Q: What is the target, and where is the site?

A: It is a Fis family transcriptional regulator, possibly just one domain. The site spans a helical face, a neighbouring strand and nearby loops. The designs are 84-residue minibinders. All structures and effects here are predictions, with no measurements behind them.

Q: These are the starting sequences.

Target: MRKSDKKVENLIIGVLTEVCEDTLKDYDGFLWVTHTVKFTSFPQSLKIICVFETDQYRANFFKGEGHQHVSTVIQKAFNKVGVSLKSASKQISYDIKY

Binder: NEEEVEEEEAELRRRGEVNHFIFSKRMYKLMYKAAKKRGNKRALKIIKFMLSGGVMKNPEKGRREIMRLVREYLEEKRRREEEQ

Structure prediction before any mutation:
């Protein structure tokens, strides 16, 4: 891994750790947040996945409009460090434990 | 060759196979309690490392260990819910 890639990885982890502690942890059934990224096409390739324990917890999360709130929080958190998620609806997803 | 190792790591990250699992502090504490109750010393070591802000040197091995901890926690949670 290049030093520049390590800096990007640490930046992503730092942002998602903040979002997790400030917002995600308070949603029932939330387990963890993770990401995938291709460093050669960051930030467009960045995918953020919020994982819930069961489909019912995820369904309740959507019913309570949690996805709108979390998407906004994630976008704002990345903006603070100079990263724009231009296709947030494609870059942020809500899944269940596999 | 150190350069070849660095390129291989970069390739794995480009494919998106290297993930970092981020849990809340509360979740880490719950997993720690479950691991301690079972006497799982390896799990305790991993949780302490993650809580100190550590980044796993072997992401694949670390991911498998974390997924095992999550499974153990969820099994414990279901067991407690069934006792009610």

What does the binder mutation K77T do?

A: Lys77, in helix 4, forms a salt bridge with target Glu53. The predicted effect is negative, and no reliable pose emerges. Short, neutral threonine presumably cannot replace that charge pairing.

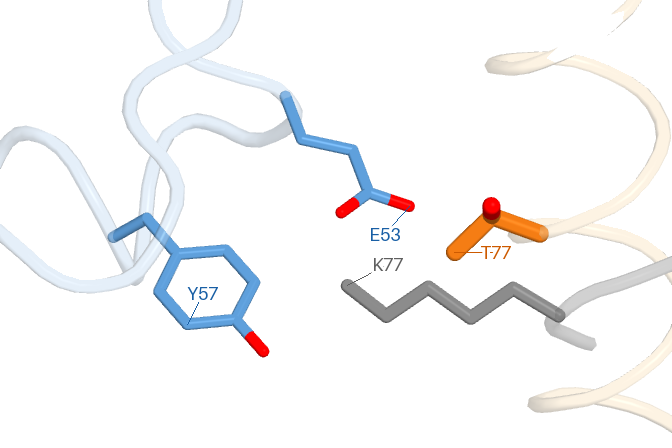
K77T near target Glu53 and Tyr57, with the old side chain gray, the new one orange and target residues blue. These views use one predicted model apiece and draw its polar contacts as dashes; the text follows the consensus of the predictions, so the two can differ.

Q: And K25Y?

A: Binder Lys25, in helix 2, rests against target Glu21 and hydrogen-bonds to it through its backbone. This mutant is expected to be a weaker binder, with uncertain placement. Tyrosine removes a positive charge beside an acid, which may explain it.

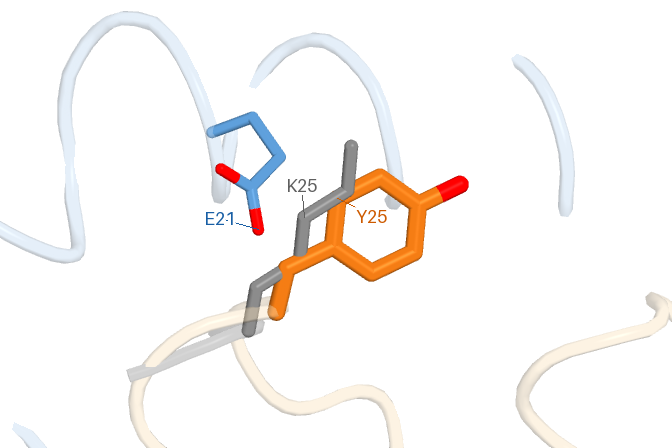
K25Y beside target Glu21.

Q: What about R13I+N19Y+K77N?

A: Arg13 in helix 1 touches target Phe39, loop residue Asn19 grazes target His35, and Lys77 pairs with target Glu53. The combination is predicted to be harmful and gives no dependable pose. The lost salt bridge is one suspect among the mutations.

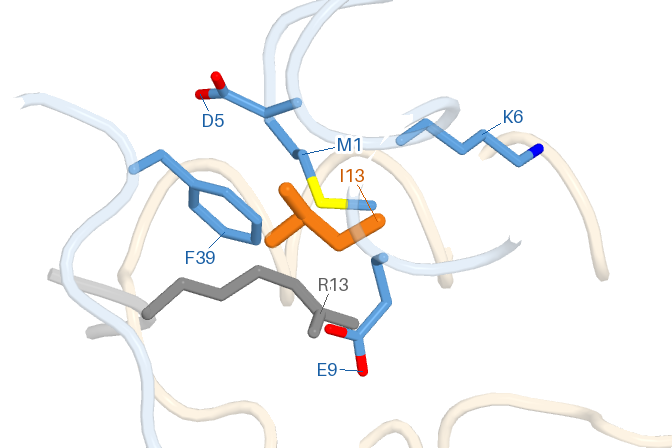
R13I with target Asp5, Lys6, Glu9 and Phe39.

Q: How does E17L+V18S+F21M fare?

A: In the binder's loop, Glu17 has no steady contact, Val18 brushes target His35, and Phe21 lies against target Trp32. The predicted effect is positive, making this the incumbent. Met21 stays on Trp32, Leu17 grazes target Thr36, and Ser18 skims target Thr34 and His35, while binder Val70 loses Trp32. Flexible methionine may suit the tryptophan, but no mutation can be credited alone.

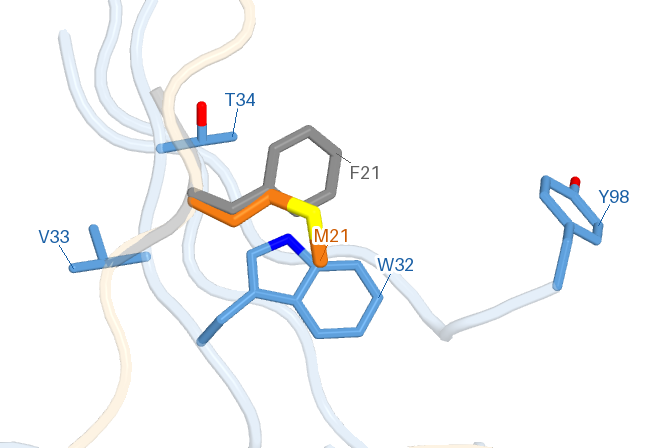
F21M with target Trp32, Val33, Thr34 and Tyr98.

Q: What happens with G16S+N19V+I22R?

A: In that loop, Gly16 grazes target Thr36 and Asn19 has no steady partner. Ile22 nestles among target Ile13, Leu16, Thr17, Cys20 and Val33, pairing backbones with Val33. A much weaker binder is expected, with no trustworthy pose. A long, charged arginine probably fits that largely nonpolar patch poorly, though it is not isolated here.

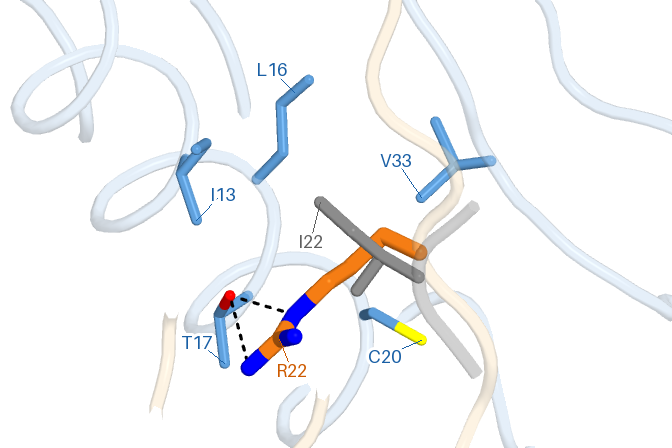
I22R among target Ile13, Leu16, Thr17, Cys20 and Val33.

Q: And S18V+I22V+E65A?

A: Ser18 skims target Thr34 and His35, Ile22 occupies its patch, and Glu65 in helix 4 has no steady contact. The predicted effect is strongly negative, and the pose is unreliable. Valine might pack less fully than isoleucine, but undoing Ser18 could also matter.

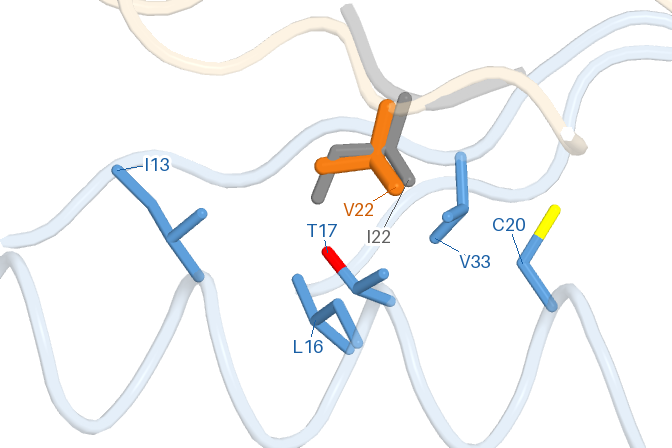
I22V among target Ile13, Leu16, Thr17, Cys20 and Val33.

Q: What does R15E do?

A: Arg15, in helix 1, makes no lasting target contact. The charge reversal is predicted to be harmless, and the incumbent stays. Glu15 also finds no partner, which probably explains the indifference.

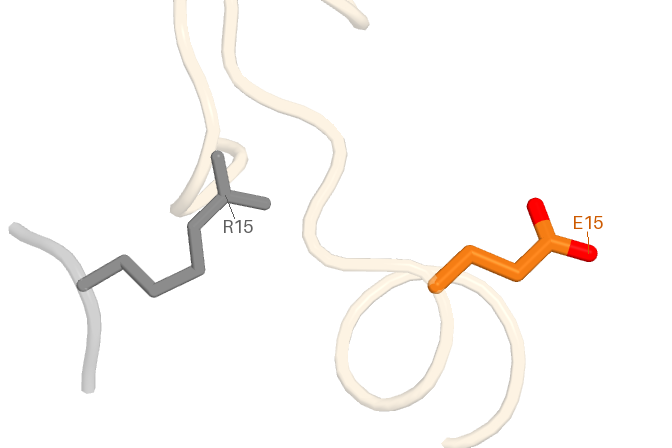
R15E, with no target residue close enough to draw.

Q: What about I22T?

A: Ile22 sits in the patch around target Leu16 and Val33. The mutation is predicted to be helpful and is carried forward. Thr22 keeps target Leu16, Thr17 and the Val33 backbone bond, but the pose shifts. Binder Gly16 and Ser18 gain backbone bonds to target Phe39 and Val37, and Leu17 meets target Lys38. Binder Phe23 loses target Leu31, and Ser24 loses target Lys25. Extended backbone pairing may explain the gain; since similarly sized valine appeared in a losing mutant, smallness alone may not.

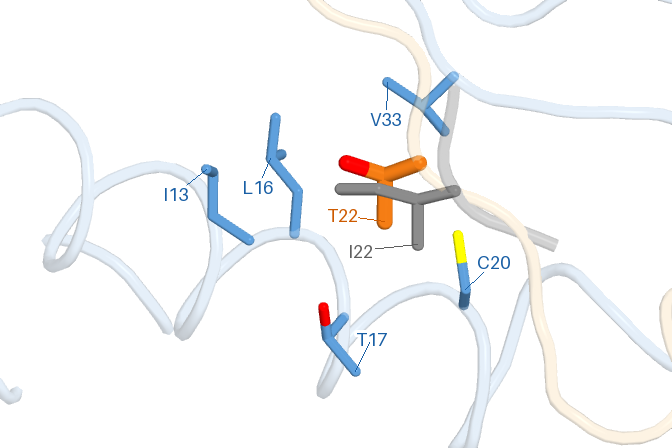
I22T among target Ile13, Leu16, Thr17, Cys20 and Val33.

Q: And L12I?

A: Leu12, in helix 1, has no steady target contact. A weaker binder is expected. Ile12 has none either, yet binder Arg26 loses its packing on target Lys25 and its salt bridge with target Asp26. The contacts do not explain that distant effect.

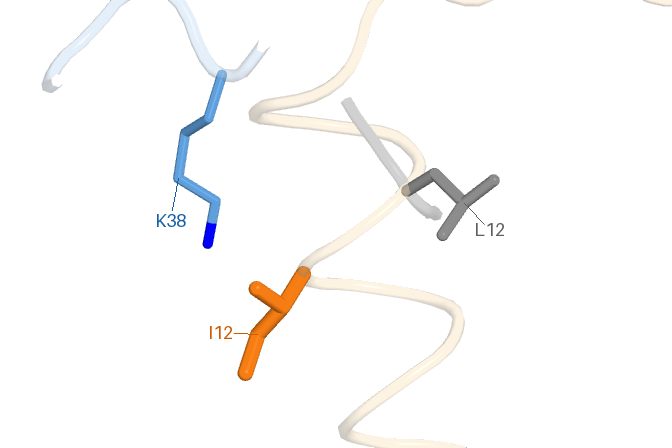
L12I near target Lys38.

Q: How does G16Y+S24M+M27I+K77F fare?

A: Gly16 pairs backbones with target Phe39, loop residue Ser24 touches target Cys20, and Met27 in helix 2 leans on target Leu31. Lys77 bonds to target Glu53 and Tyr57. The set is predicted to be very harmful, leaving no credible pose. Every mutation disturbs a contact, so the blame cannot be divided.

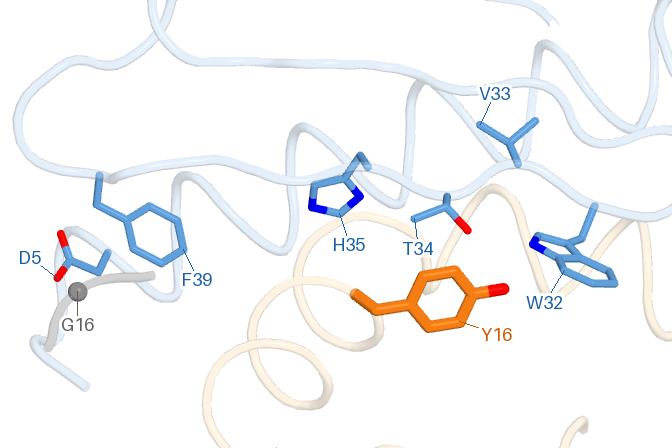
G16Y with target Asp5, Trp32, Val33, Thr34, His35 and Phe39.

Q: What about S24Y?

A: Ser24 lies against target Cys20. The predicted effect is strongly negative, and the binder cannot be placed reliably. There is probably too little room for a ring.

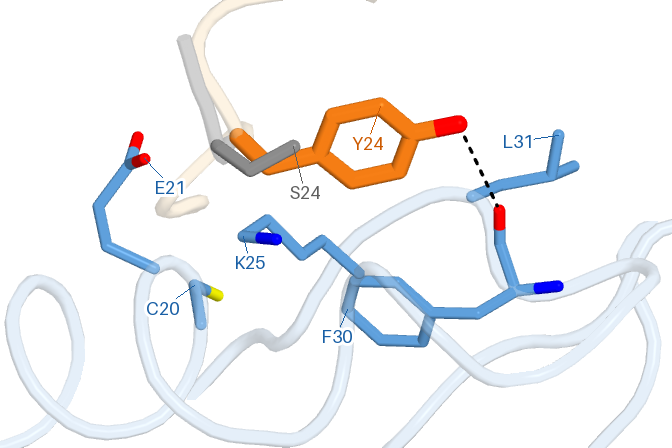
S24Y near target Cys20, Glu21, Lys25, Phe30 and Leu31.

Q: And F23L+R26E+K77A?

A: Loop residue Phe23 rests on target Trp32. Arg26, in helix 2, touches target Lys25, bonds to its backbone and pairs with target Asp26, while Lys77 holds target Glu53 and Tyr57. This mutant is expected to be a far weaker binder and has no dependable pose. Removing an aromatic ring and both salt bridges, while putting an acid near Asp26, could each contribute.

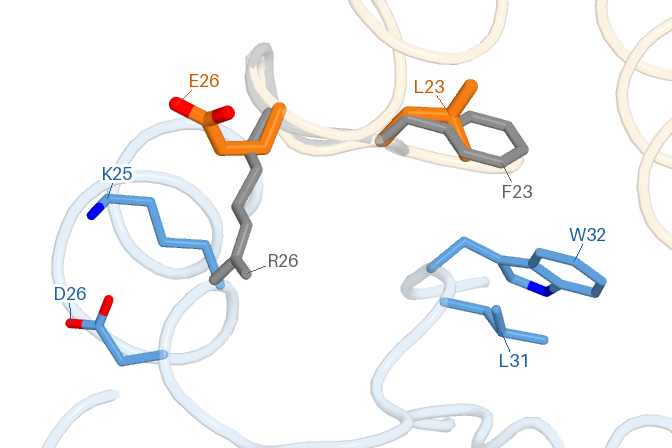
F23L+R26E with target Lys25, Asp26, Leu31 and Trp32.

Q: What does G16S do alone?

A: Gly16 has its backbone bond to target Phe39. The mutation is predicted to be harmful. Ser16 only grazes target Val37, Lys38 and Phe39. Binder Ser18, Asn19 and Met27 lose packing, although Ser18, His20 and Thr22 gain contacts with target His35, Thr34 and Val33, respectively. Glycine may allow a backbone shape that the Phe39 bond needs.

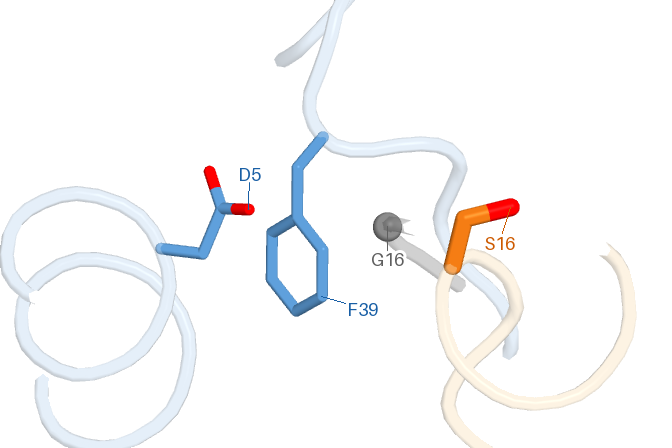
G16S near target Asp5 and Phe39.

Q: And F23Q?

A: Phe23 lies against target Trp32. A much weaker binder is expected, with an uncertain pose. Polar glutamine is likely a poor substitute for a ring packed against tryptophan.

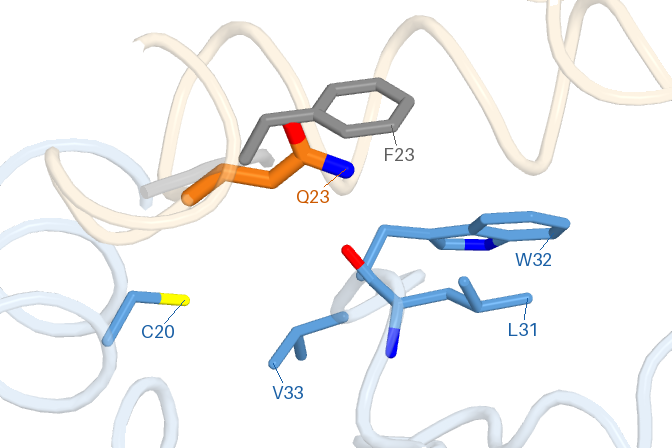
F23Q with target Cys20, Leu31, Trp32 and Val33.

Q: What about M27I by itself?

A: Met27 contacts target Leu31. The predicted effect is strongly negative, with no reliable placement. Isoleucine is also nonpolar, so shape is the likely issue: it is shorter and branches near the backbone.

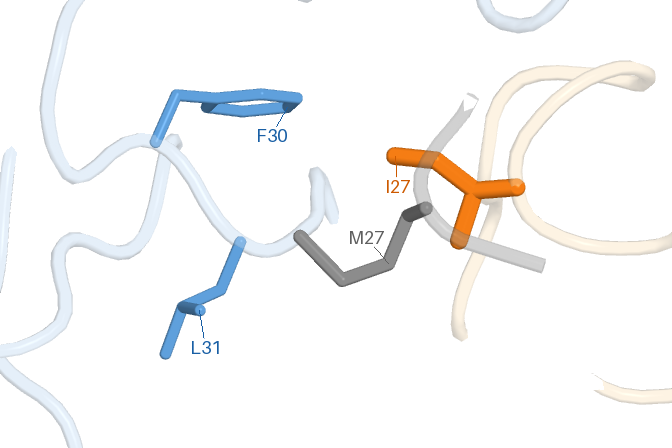
M27I beside target Phe30 and Leu31.

Q: How does S24R fare?

A: Ser24 touches target Cys20. Arginine is predicted to be very harmful, and no convincing pose results. As with tyrosine and the mutant containing methionine here, crowding is a plausible cause.

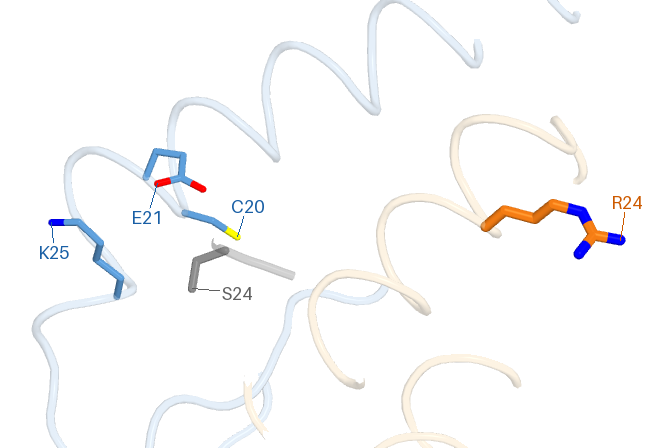
S24R near target Cys20, Glu21 and Lys25.

Q: And K61A?

A: Lys61, in helix 4, has no steady target contact. The mutant is expected to be a stronger binder and becomes the incumbent. Ala61 makes none either, so contacts offer no explanation; alanine may favor the helix.

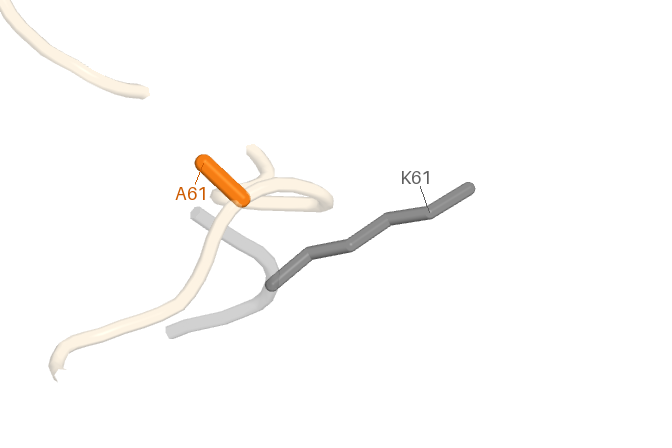
K61A, with no target residue close enough to draw.

Q: What about L12I+V55I+E65A+L69A?

A: Loop residue Val55 grazes target Thr17, while Leu12, Glu65 and Leu69 lack steady contacts. The predicted effect is positive, and all are kept. Ile55 now reaches target Ile13, the other mutated residues still lack partners, and binder Ser24 loses target Cys20. The added nonpolar contact may help, but it is not isolated, and L12I alone was predicted to be harmful.

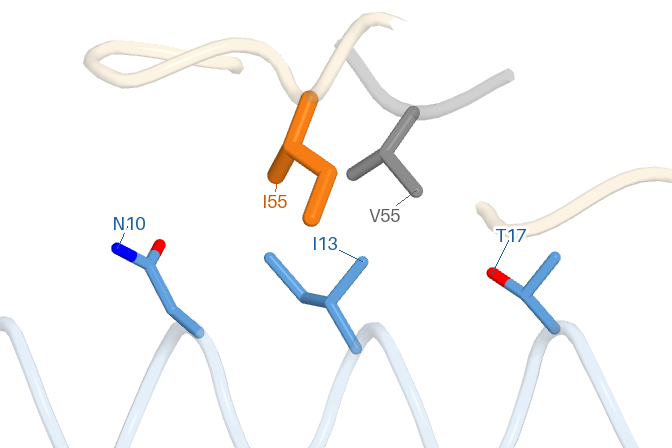
V55I near target Asn10, Ile13 and Thr17.

Q: Which design is best overall?

A: That last mutant, which is expected to be a far stronger binder than the start and has a confidently modelled interface. It carries L12I+E17L+V18S+F21M+I22T+V55I+K61A+E65A+L69A.

Final binder: NEEEVEEEEAEIRRRGLSNHMTFSKRMYKLMYKAAKKRGNKRALKIIKFMLSGGIMKNPEAGRRAIMRAVREYLEEKRRREEEQ

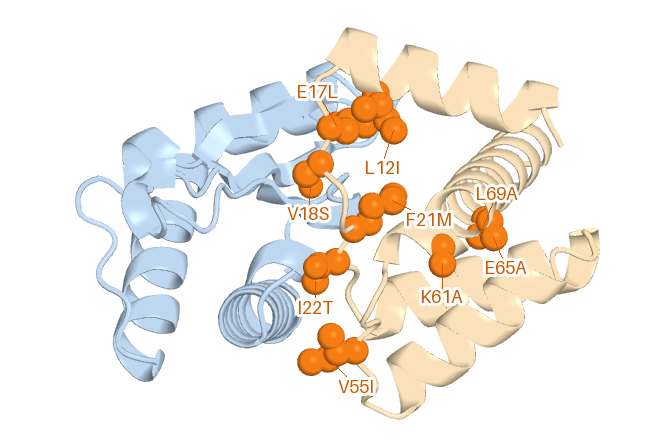
The final complex, with the target pale blue, the binder pale orange and side chains changed from the start as orange spheres.

Q: What does this target want from a binder?

A: The predictions favor a loop paired with the target's strand, with binder Thr22 bonding to the Val33 backbone and touching target Leu16 and Thr17. They favor nonpolar cover for target Trp32 from binder Met21, Phe23, Met67 and Val70, and for target Leu31 from Met27 and Leu74. Binder His20 and Ile55 cover target Ile13.

Around that core, they favor positive side chains: binder Lys25 by target Glu21, Lys77 by target Glu53, and possibly Arg26 by the target's Lys25 backbone. Binder positions 16 and 24 do best as glycine and serine. The changes to avoid are bulk at those positions, a polar replacement for Phe23, isoleucine for Met27, loss of either interface lysine, and probably arginine at 22.